# Editing a nanobody against endoribonuclease YoeB

The target is endoribonuclease YoeB, from the Terrabacteria group: MDWKIEFSRNVIKDAKKLKSANLDSNLKTLLEILKQNPYEPPYEKLSGNLKGYFSRRINIKHRLVYAINEETKTIRVVSVWSHYE

The starting nanobody, numbered sequentially along its chain: QLQLVESGGGLVQAGGSLRLSCTASGRSYLMGWFRQGPGKEREFVASILVVYDITYYADSVKGRFTISRDNAKNTLYLQMNSLKSEDTAVYYCAKDGDDDDYINLEDEGSYAVWGKGTRVTVSS

The predicted pose of the binder on its target:
Amino acid sequence: MDWKIEFSRNVIKDAKKLKSANLDSNLKTLLEILKQNPYEPPYEKLSGNLKGYFSRRINIKHRLVYAINEETKTIRVVSVWSHYE
Amino acid sequence: QLQLVESGGGLVQAGGSLRLSCTASGRSYLMGWFRQGPGKEREFVASILVVYDITYYADSVKGRFTISRDNAKNTLYLQMNSLKSEDTAVYYCAKDGDDDDYINLEDEGSYAVWGKGTRVTVSS
């Protein structure tokens, strides 16, 4: 059973900043996992202003931020976060 | 209004192959193929999220159809293999508009610009 995927336009517009061979490949793999089961660990539930959102690691530096709509069976990708060192 | 031009349709025997092409102008974030069979509603076939090169397929075509894009030519392709009589339809190329806050890969509503279609007939 596959869930539907939505992307915020901001995530798509920011792709130039995030584009790399590892990021594209890792993101594609992660989205296939989410389409089958968006609750498949590992993931974090976010808090505060982002309560109701989830994040998962894409690579060492990046996390995918998304929401799950059970009623429409849709995963909404809202952001990609970068970790600075 | 931007224009999409499909080509590559025709008559093919079941089990055969055909490649559709779609040339677009302007920037595209989401491109896809839809089809409408005789007496049926238009249905999703395949899509590609251009920037991430992420592809998505309807269950009925998974493993048989491959969507791809030549970024230099701004041309979308649909390679159709192992064709069945059920694949007989007018095939439409479509792309997103620039105005939506969210882009759904399978939803016709995320596609604002449509071609006129190219007919594919699969004979037994």

All structures and binding outcomes here come from computation, not measurement.

## Arginine in place of Tyr56, glutamate in place of Asp100

Before we order this variant, do its edits hurt binding?

Prediction: No, they are essentially neutral, so we keep the starting design.

Arg56 rests against the target's Lys35 as tyrosine did, but brings like charges together. Glu100 keeps a backbone hydrogen bond to the target's Arg9, and the binder's Asp53 gains one to target Lys28, perhaps offsetting the repulsion.

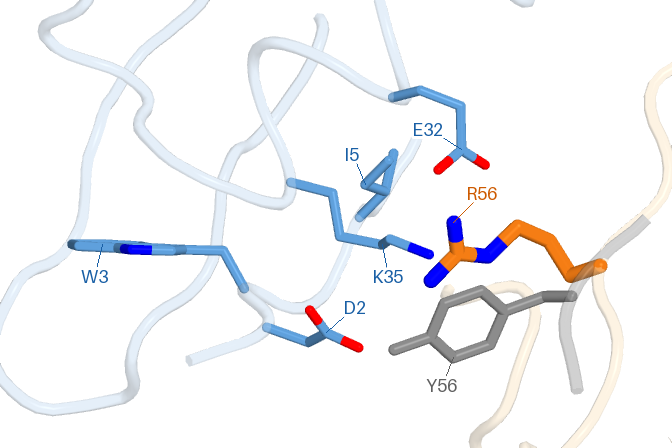
Arginine (orange) in place of Tyr56 (gray), with target residues including Glu32 and Lys35 in blue. In every panel, a dashed line is a polar contact in that particular model; only those that persist from model to model count as bonds in the text.

## Tryptophan in place of Tyr52, arginine in place of Ile103

Would switching to this variant improve our binder?

Prediction: No, it is a setback.

Tyr52 touched the target's Val11, Ile12, Ala15 and Leu27, while Ile103 lay against its Arg9 and Ile12. The variant cannot be placed reliably, so its contacts are unknown. Arg103 may be repelled by target Arg9, but either edit could be responsible.

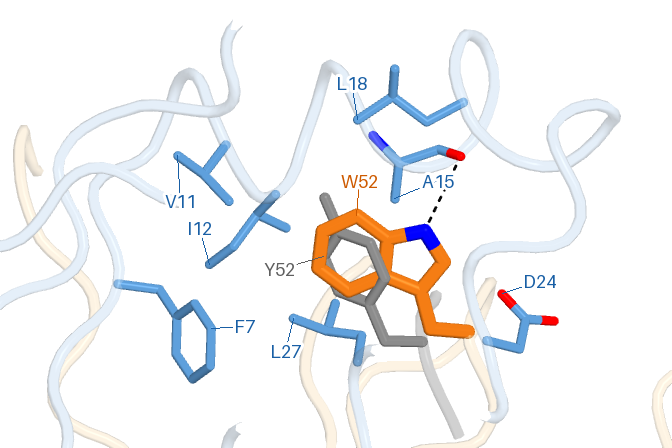
Tryptophan in place of Tyr52, with target Val11, Ile12, Ala15 and Leu27.

## Phenylalanine in place of Tyr52, leucine in place of Ile103

Does this pair improve, impair or maintain binding?

Prediction: It likely improves binding, and both edits are carried forward.

Phe52 gives up tyrosine's hydrogen bond to the backbone of target Val11 and sits among the target's Phe7, Val11, Ala15, Asp24 and Leu27. This mostly nonpolar patch may prefer a ring without a hydroxyl. Leu103 preserves isoleucine's contacts, including a backbone hydrogen bond with target Phe7, and the binder's Val51 now reaches target Ile12. Neither edit can be credited alone.

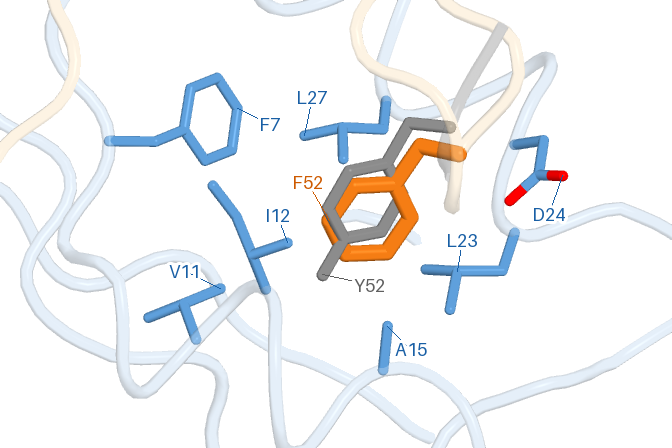
Phenylalanine in place of Tyr52, with target Phe7, Val11, Ala15 and Leu27.

## Leucine in place of Ile54, lysine in place of Asp98, glutamine in place of Asn104

Do these edits raise binding?

Prediction: They don't; they lower it.

Leu54 trades the target's Leu27 for its Phe7 and Leu31, Lys98 gains a backbone hydrogen bond to target Arg9, and Gln104 stays against target Glu6. However, the binder's Phe52, Gly97 and Leu105 lose contacts with the target's Asp24, Arg9 and Ile5, respectively. These losses may outweigh the gains.

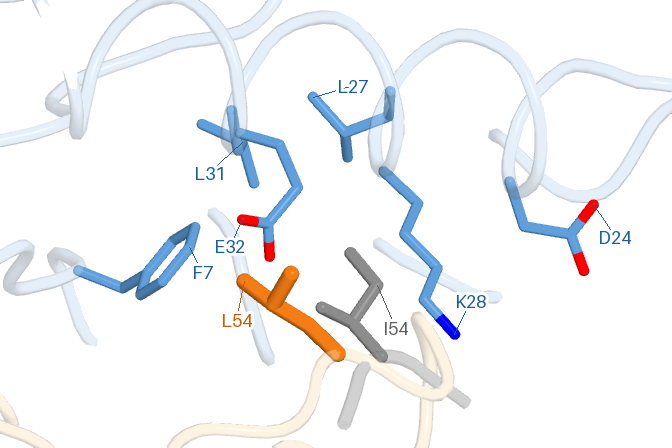
Leucine in place of Ile54, with target Phe7, Leu27, Lys28 and Leu31.

## Asparagine in place of Asp53, glutamine in place of Asp100

Before these go on the order sheet, does binding suffer?

Prediction: No, it actually benefits, making this the best design so far.

Position 53 has no stable contact before or after, and Gln100 keeps the backbone hydrogen bond to target Arg9. Both edits remove a negative charge, but the contacts do not explain the gain.

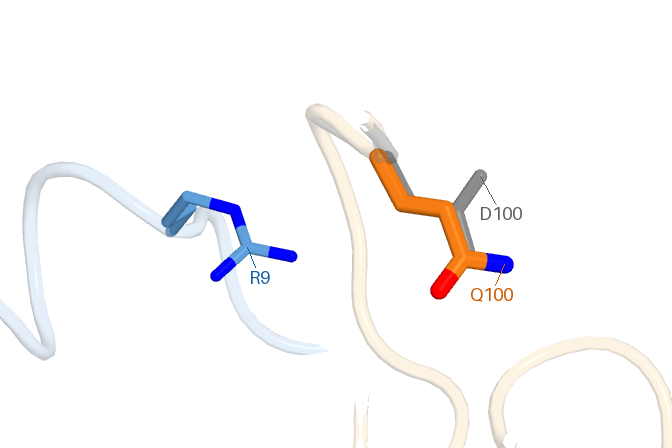
Glutamine in place of Asp100, with target Arg9.

## Tryptophan in place of Phe52, glutamate in place of Asp98

Would trading the best design so far for this variant help?

Prediction: No, it is a lateral move, and we leave it.

Trp52 retains the target's Phe7, Ala15 and Leu27 and exchanges its Val11 for Asp24, while the binder's Val51 loses target Ile12. Glu98 only grazes target Arg9, as aspartate did. A larger ring seems tolerated, which casts suspicion on Arg103 in the earlier tryptophan variant.

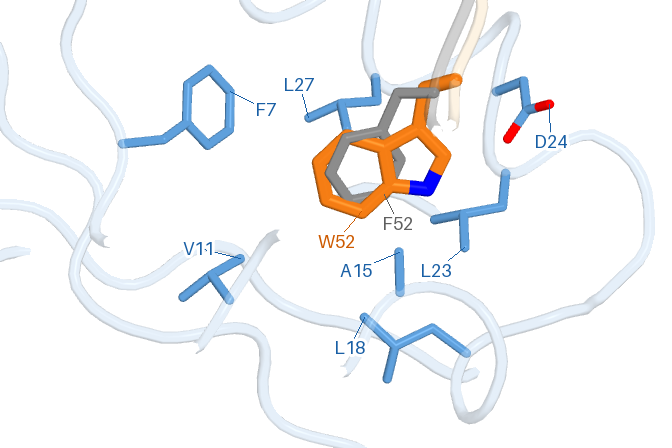
Tryptophan in place of Phe52, with target Phe7, Ala15, Asp24 and Leu27.

## Threonine in place of Val51, leucine in place of Asp96, serine in place of Asp98

What is your estimate: better binding, worse or unchanged?

Prediction: Likely far worse.

No dependable complex emerges. Leucine cannot form Asp96's salt bridge with target Arg9, and threonine adds a hydroxyl where Val51 met the target's nonpolar Ile12 and Ala15. Either seems a likelier cause than losing Asp98, which hardly touched the target.

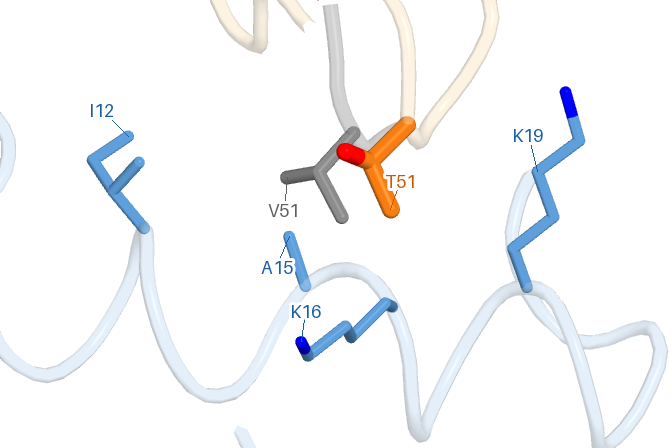
Threonine in place of Val51, with target Ile12 and Ala15.

## Lysine in place of Phe52, isoleucine in place of Tyr102

Does this pair strengthen binding?

Prediction: It doesn't; it weakens it greatly.

Two aromatic rings disappear: Phe52 from the nonpolar patch, and Tyr102 from the target's Glu6, Ser8 and Arg76. Burying a charged lysine is probably costly, but without a trustworthy structure or separate edits, that remains an inference.

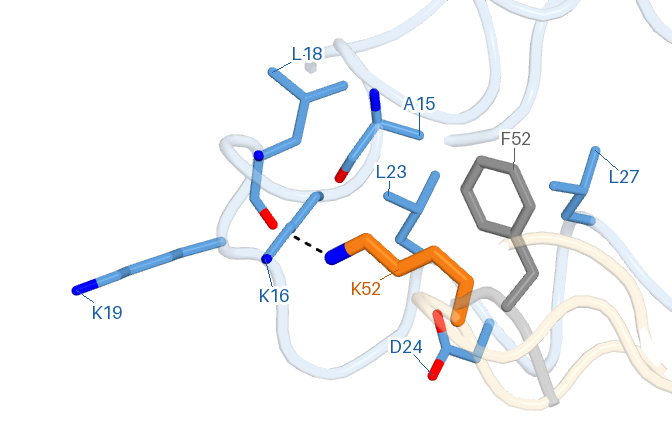
Lysine in place of Phe52, with target Ala15, Leu23 and Leu27.

## Aspartate in place of Tyr29, phenylalanine in place of Tyr111, lysine in place of Ala112

If we order these edits, do we harm binding?

Prediction: No, they help a great deal, and all are carried forward.

Tyr29 leaned on the target's Arg9, Ile12 and Lys13. Asp29 still touches that isoleucine and forms a salt bridge with the arginine. Positions 111 and 112 have no lasting contact in either design, so the new charge pair is the most plausible cause, though it is not tested alone.

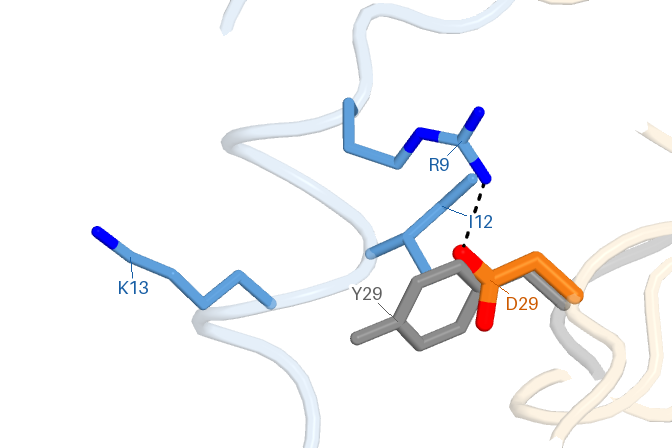
Aspartate in place of Tyr29, with target Arg9, Ile12 and Lys13.

## Lysine in place of Thr55, glutamate in place of Asp101

Would this variant improve on the best design so far?

Prediction: No, it comes out about level and is not adopted.

Thr55 merely brushed target Lys28, and Lys55 finds no steady partner. Glu101 keeps the backbone-to-backbone hydrogen bond with target Arg9, which probably depends little on side-chain length.

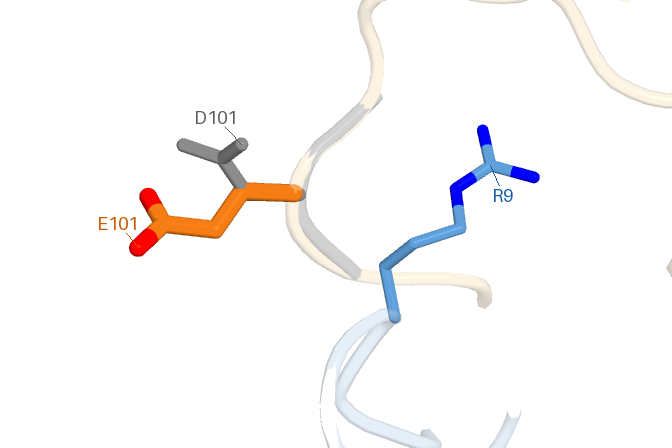
Glutamate in place of Asp101, with target Arg9.

## Glutamine in place of Thr55, glutamate in place of Leu103

Do you expect these edits to improve, impair or maintain binding?

Prediction: They likely impair it severely.

The variant has no convincing placement. Position 55 was marginal, whereas Leu103 lay against target Arg9 and paired its backbone with target Phe7. Glutamate might seem a good partner for arginine, but this site may need a nonpolar side chain instead.

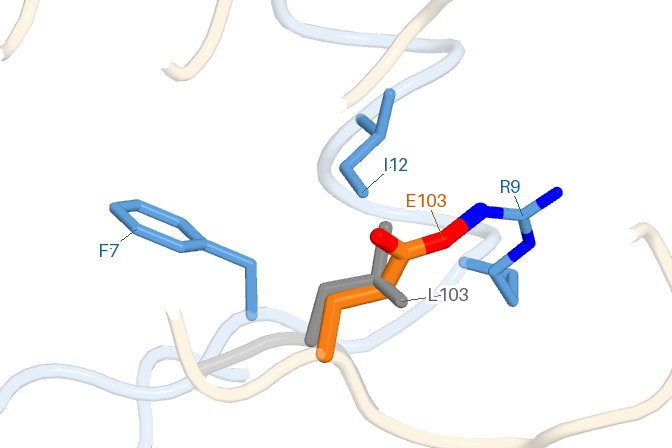
Glutamate in place of Leu103, with target Phe7, Arg9 and Ile12.

## Tryptophan in place of Asp29, lysine in place of Leu103

Would you say this pair raises binding?

Prediction: It doesn't; binding falls sharply.

Trp29 touches the target's Ile12 and Lys13 but forfeits the salt bridge to its Arg9. Lys103 keeps its backbone bond, yet shifts from target Arg9 to Ile12. The binder's Asp96 and Gly97 also release that arginine. Although binder Asp101 gains a salt bridge to it, the disrupted network probably costs more.

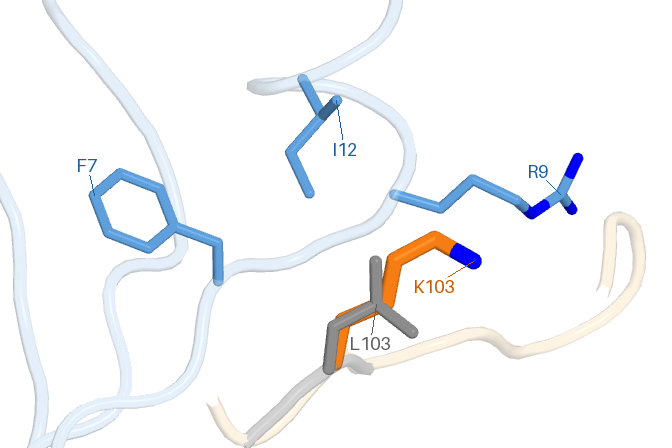
Lysine in place of Leu103, with target Phe7, Arg9 and Ile12.

## Methionine in place of Asp29, aspartate in place of Gly97

Before ordering, should we expect these edits to hurt?

Prediction: Yes, binding suffers.

Met29 lies along the target's Arg9, Ile12 and Lys13 with no salt bridge, and Asp97 loses glycine's backbone hydrogen bond to that arginine. A new salt bridge from the binder's Asp98 to target Arg9 apparently does not compensate.

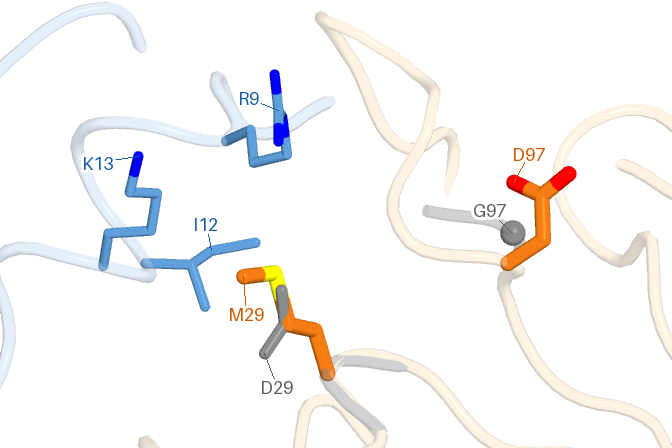
Methionine in place of Asp29 and aspartate in place of Gly97, with target Arg9, Ile12 and Lys13.

## Proline in place of Ile54, glutamine in place of Tyr56, glutamate in place of Asn104

Would adopting this variant give us a better binder?

Prediction: No, it is a major setback.

Pro54 loses isoleucine's contact with target Leu27, Gln56 hydrogen-bonds to target Lys35 where tyrosine rested against it, and Glu104 puts a negative charge beside target Glu6. The binder's Leu49, Val51 and Phe52 also lose the target's Ile12, Ala15 and Val11, respectively. Displaced packing and repulsion may both contribute.

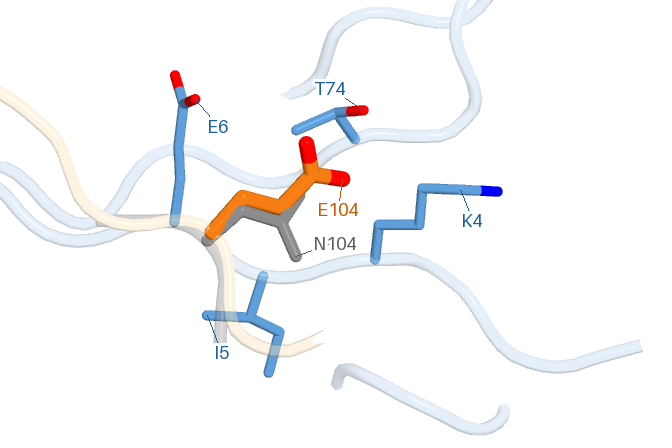
Glutamate in place of Asn104, with target Lys4, Ile5, Glu6 and Thr74.

## Valine in place of Phe52, glutamine in place of Leu103

Does binding rise, fall or hold?

Prediction: It likely falls a long way.

The modelled complex is too uncertain to interpret. Valine is probably too small to span the target's Phe7, Val11, Ala15, Leu23 and Leu27 as Phe52 did, and polar glutamine may replace leucine poorly against target Arg9.

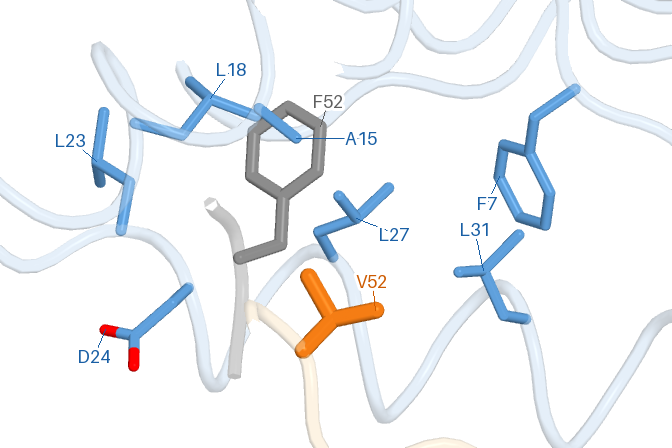
Valine in place of Phe52, with target Phe7, Ala15, Leu23 and Leu27.

## Glutamine in place of Arg27, histidine in place of Leu49, aspartate in place of Asn53

Do these edits increase binding?

Prediction: They don't; they reduce it greatly.

Gln27 removes a positive charge near target Lys16, and Asp53 now touches target Lys28. His49 meets the target's Phe7 and Ile12 as leucine did, but is more polar. Despite new contacts nearby, the binder's Val51, Phe52 and Ile54 lose the target's Ile12, Val11 and Leu27, respectively, suggesting a poorer fit to the nonpolar patch.

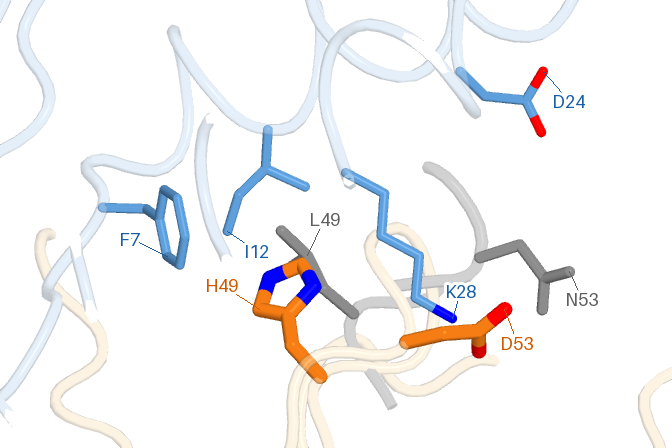
Histidine in place of Leu49 and aspartate in place of Asn53, with target Phe7, Ile12, Asp24 and Lys28.

## What YoeB wants from a binder

The best design overall: QLQLVESGGGLVQAGGSLRLSCTASGRSDLMGWFRQGPGKEREFVASILVVFNITYYADSVKGRFTISRDNAKNTLYLQMNSLKSEDTAVYYCAKDGDDQDYLNLEDEGSFKVWGKGTRVTVSS

It carries Asp29, Phe52, Asn53, Gln100, Leu103, Phe111 and Lys112. It is predicted to bind far better than the start, with moderate confidence in the modelled interface.

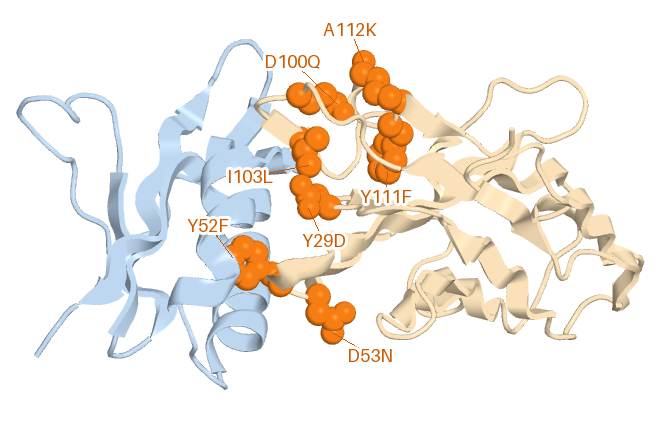
The final complex, with the target pale blue, the binder pale orange and side chains that differ from the start as orange spheres.

The predictions favor surrounding the target's Arg9, with salt bridges from binder Asp29 and Asp96 and backbone hydrogen bonds from positions 97, 100 and 101. They also favor covering the target's Phe7, Val11, Ile12, Ala15, Leu23 and Leu27 with an aromatic ring at binder position 52, flanked by nonpolar Leu49, Val51 and Ile54. Along the target's strand, the binder's Leu103 and Leu105 pair backbones with target Phe7 and Ile5, with binder Tyr102 alongside.

Because the edits come in groups, the cautions are inferences. The predictions argue against charged or polar side chains at binder position 103, small or charged ones at 52, added polarity at 49 or 51, and removing the acids at 29 and 96.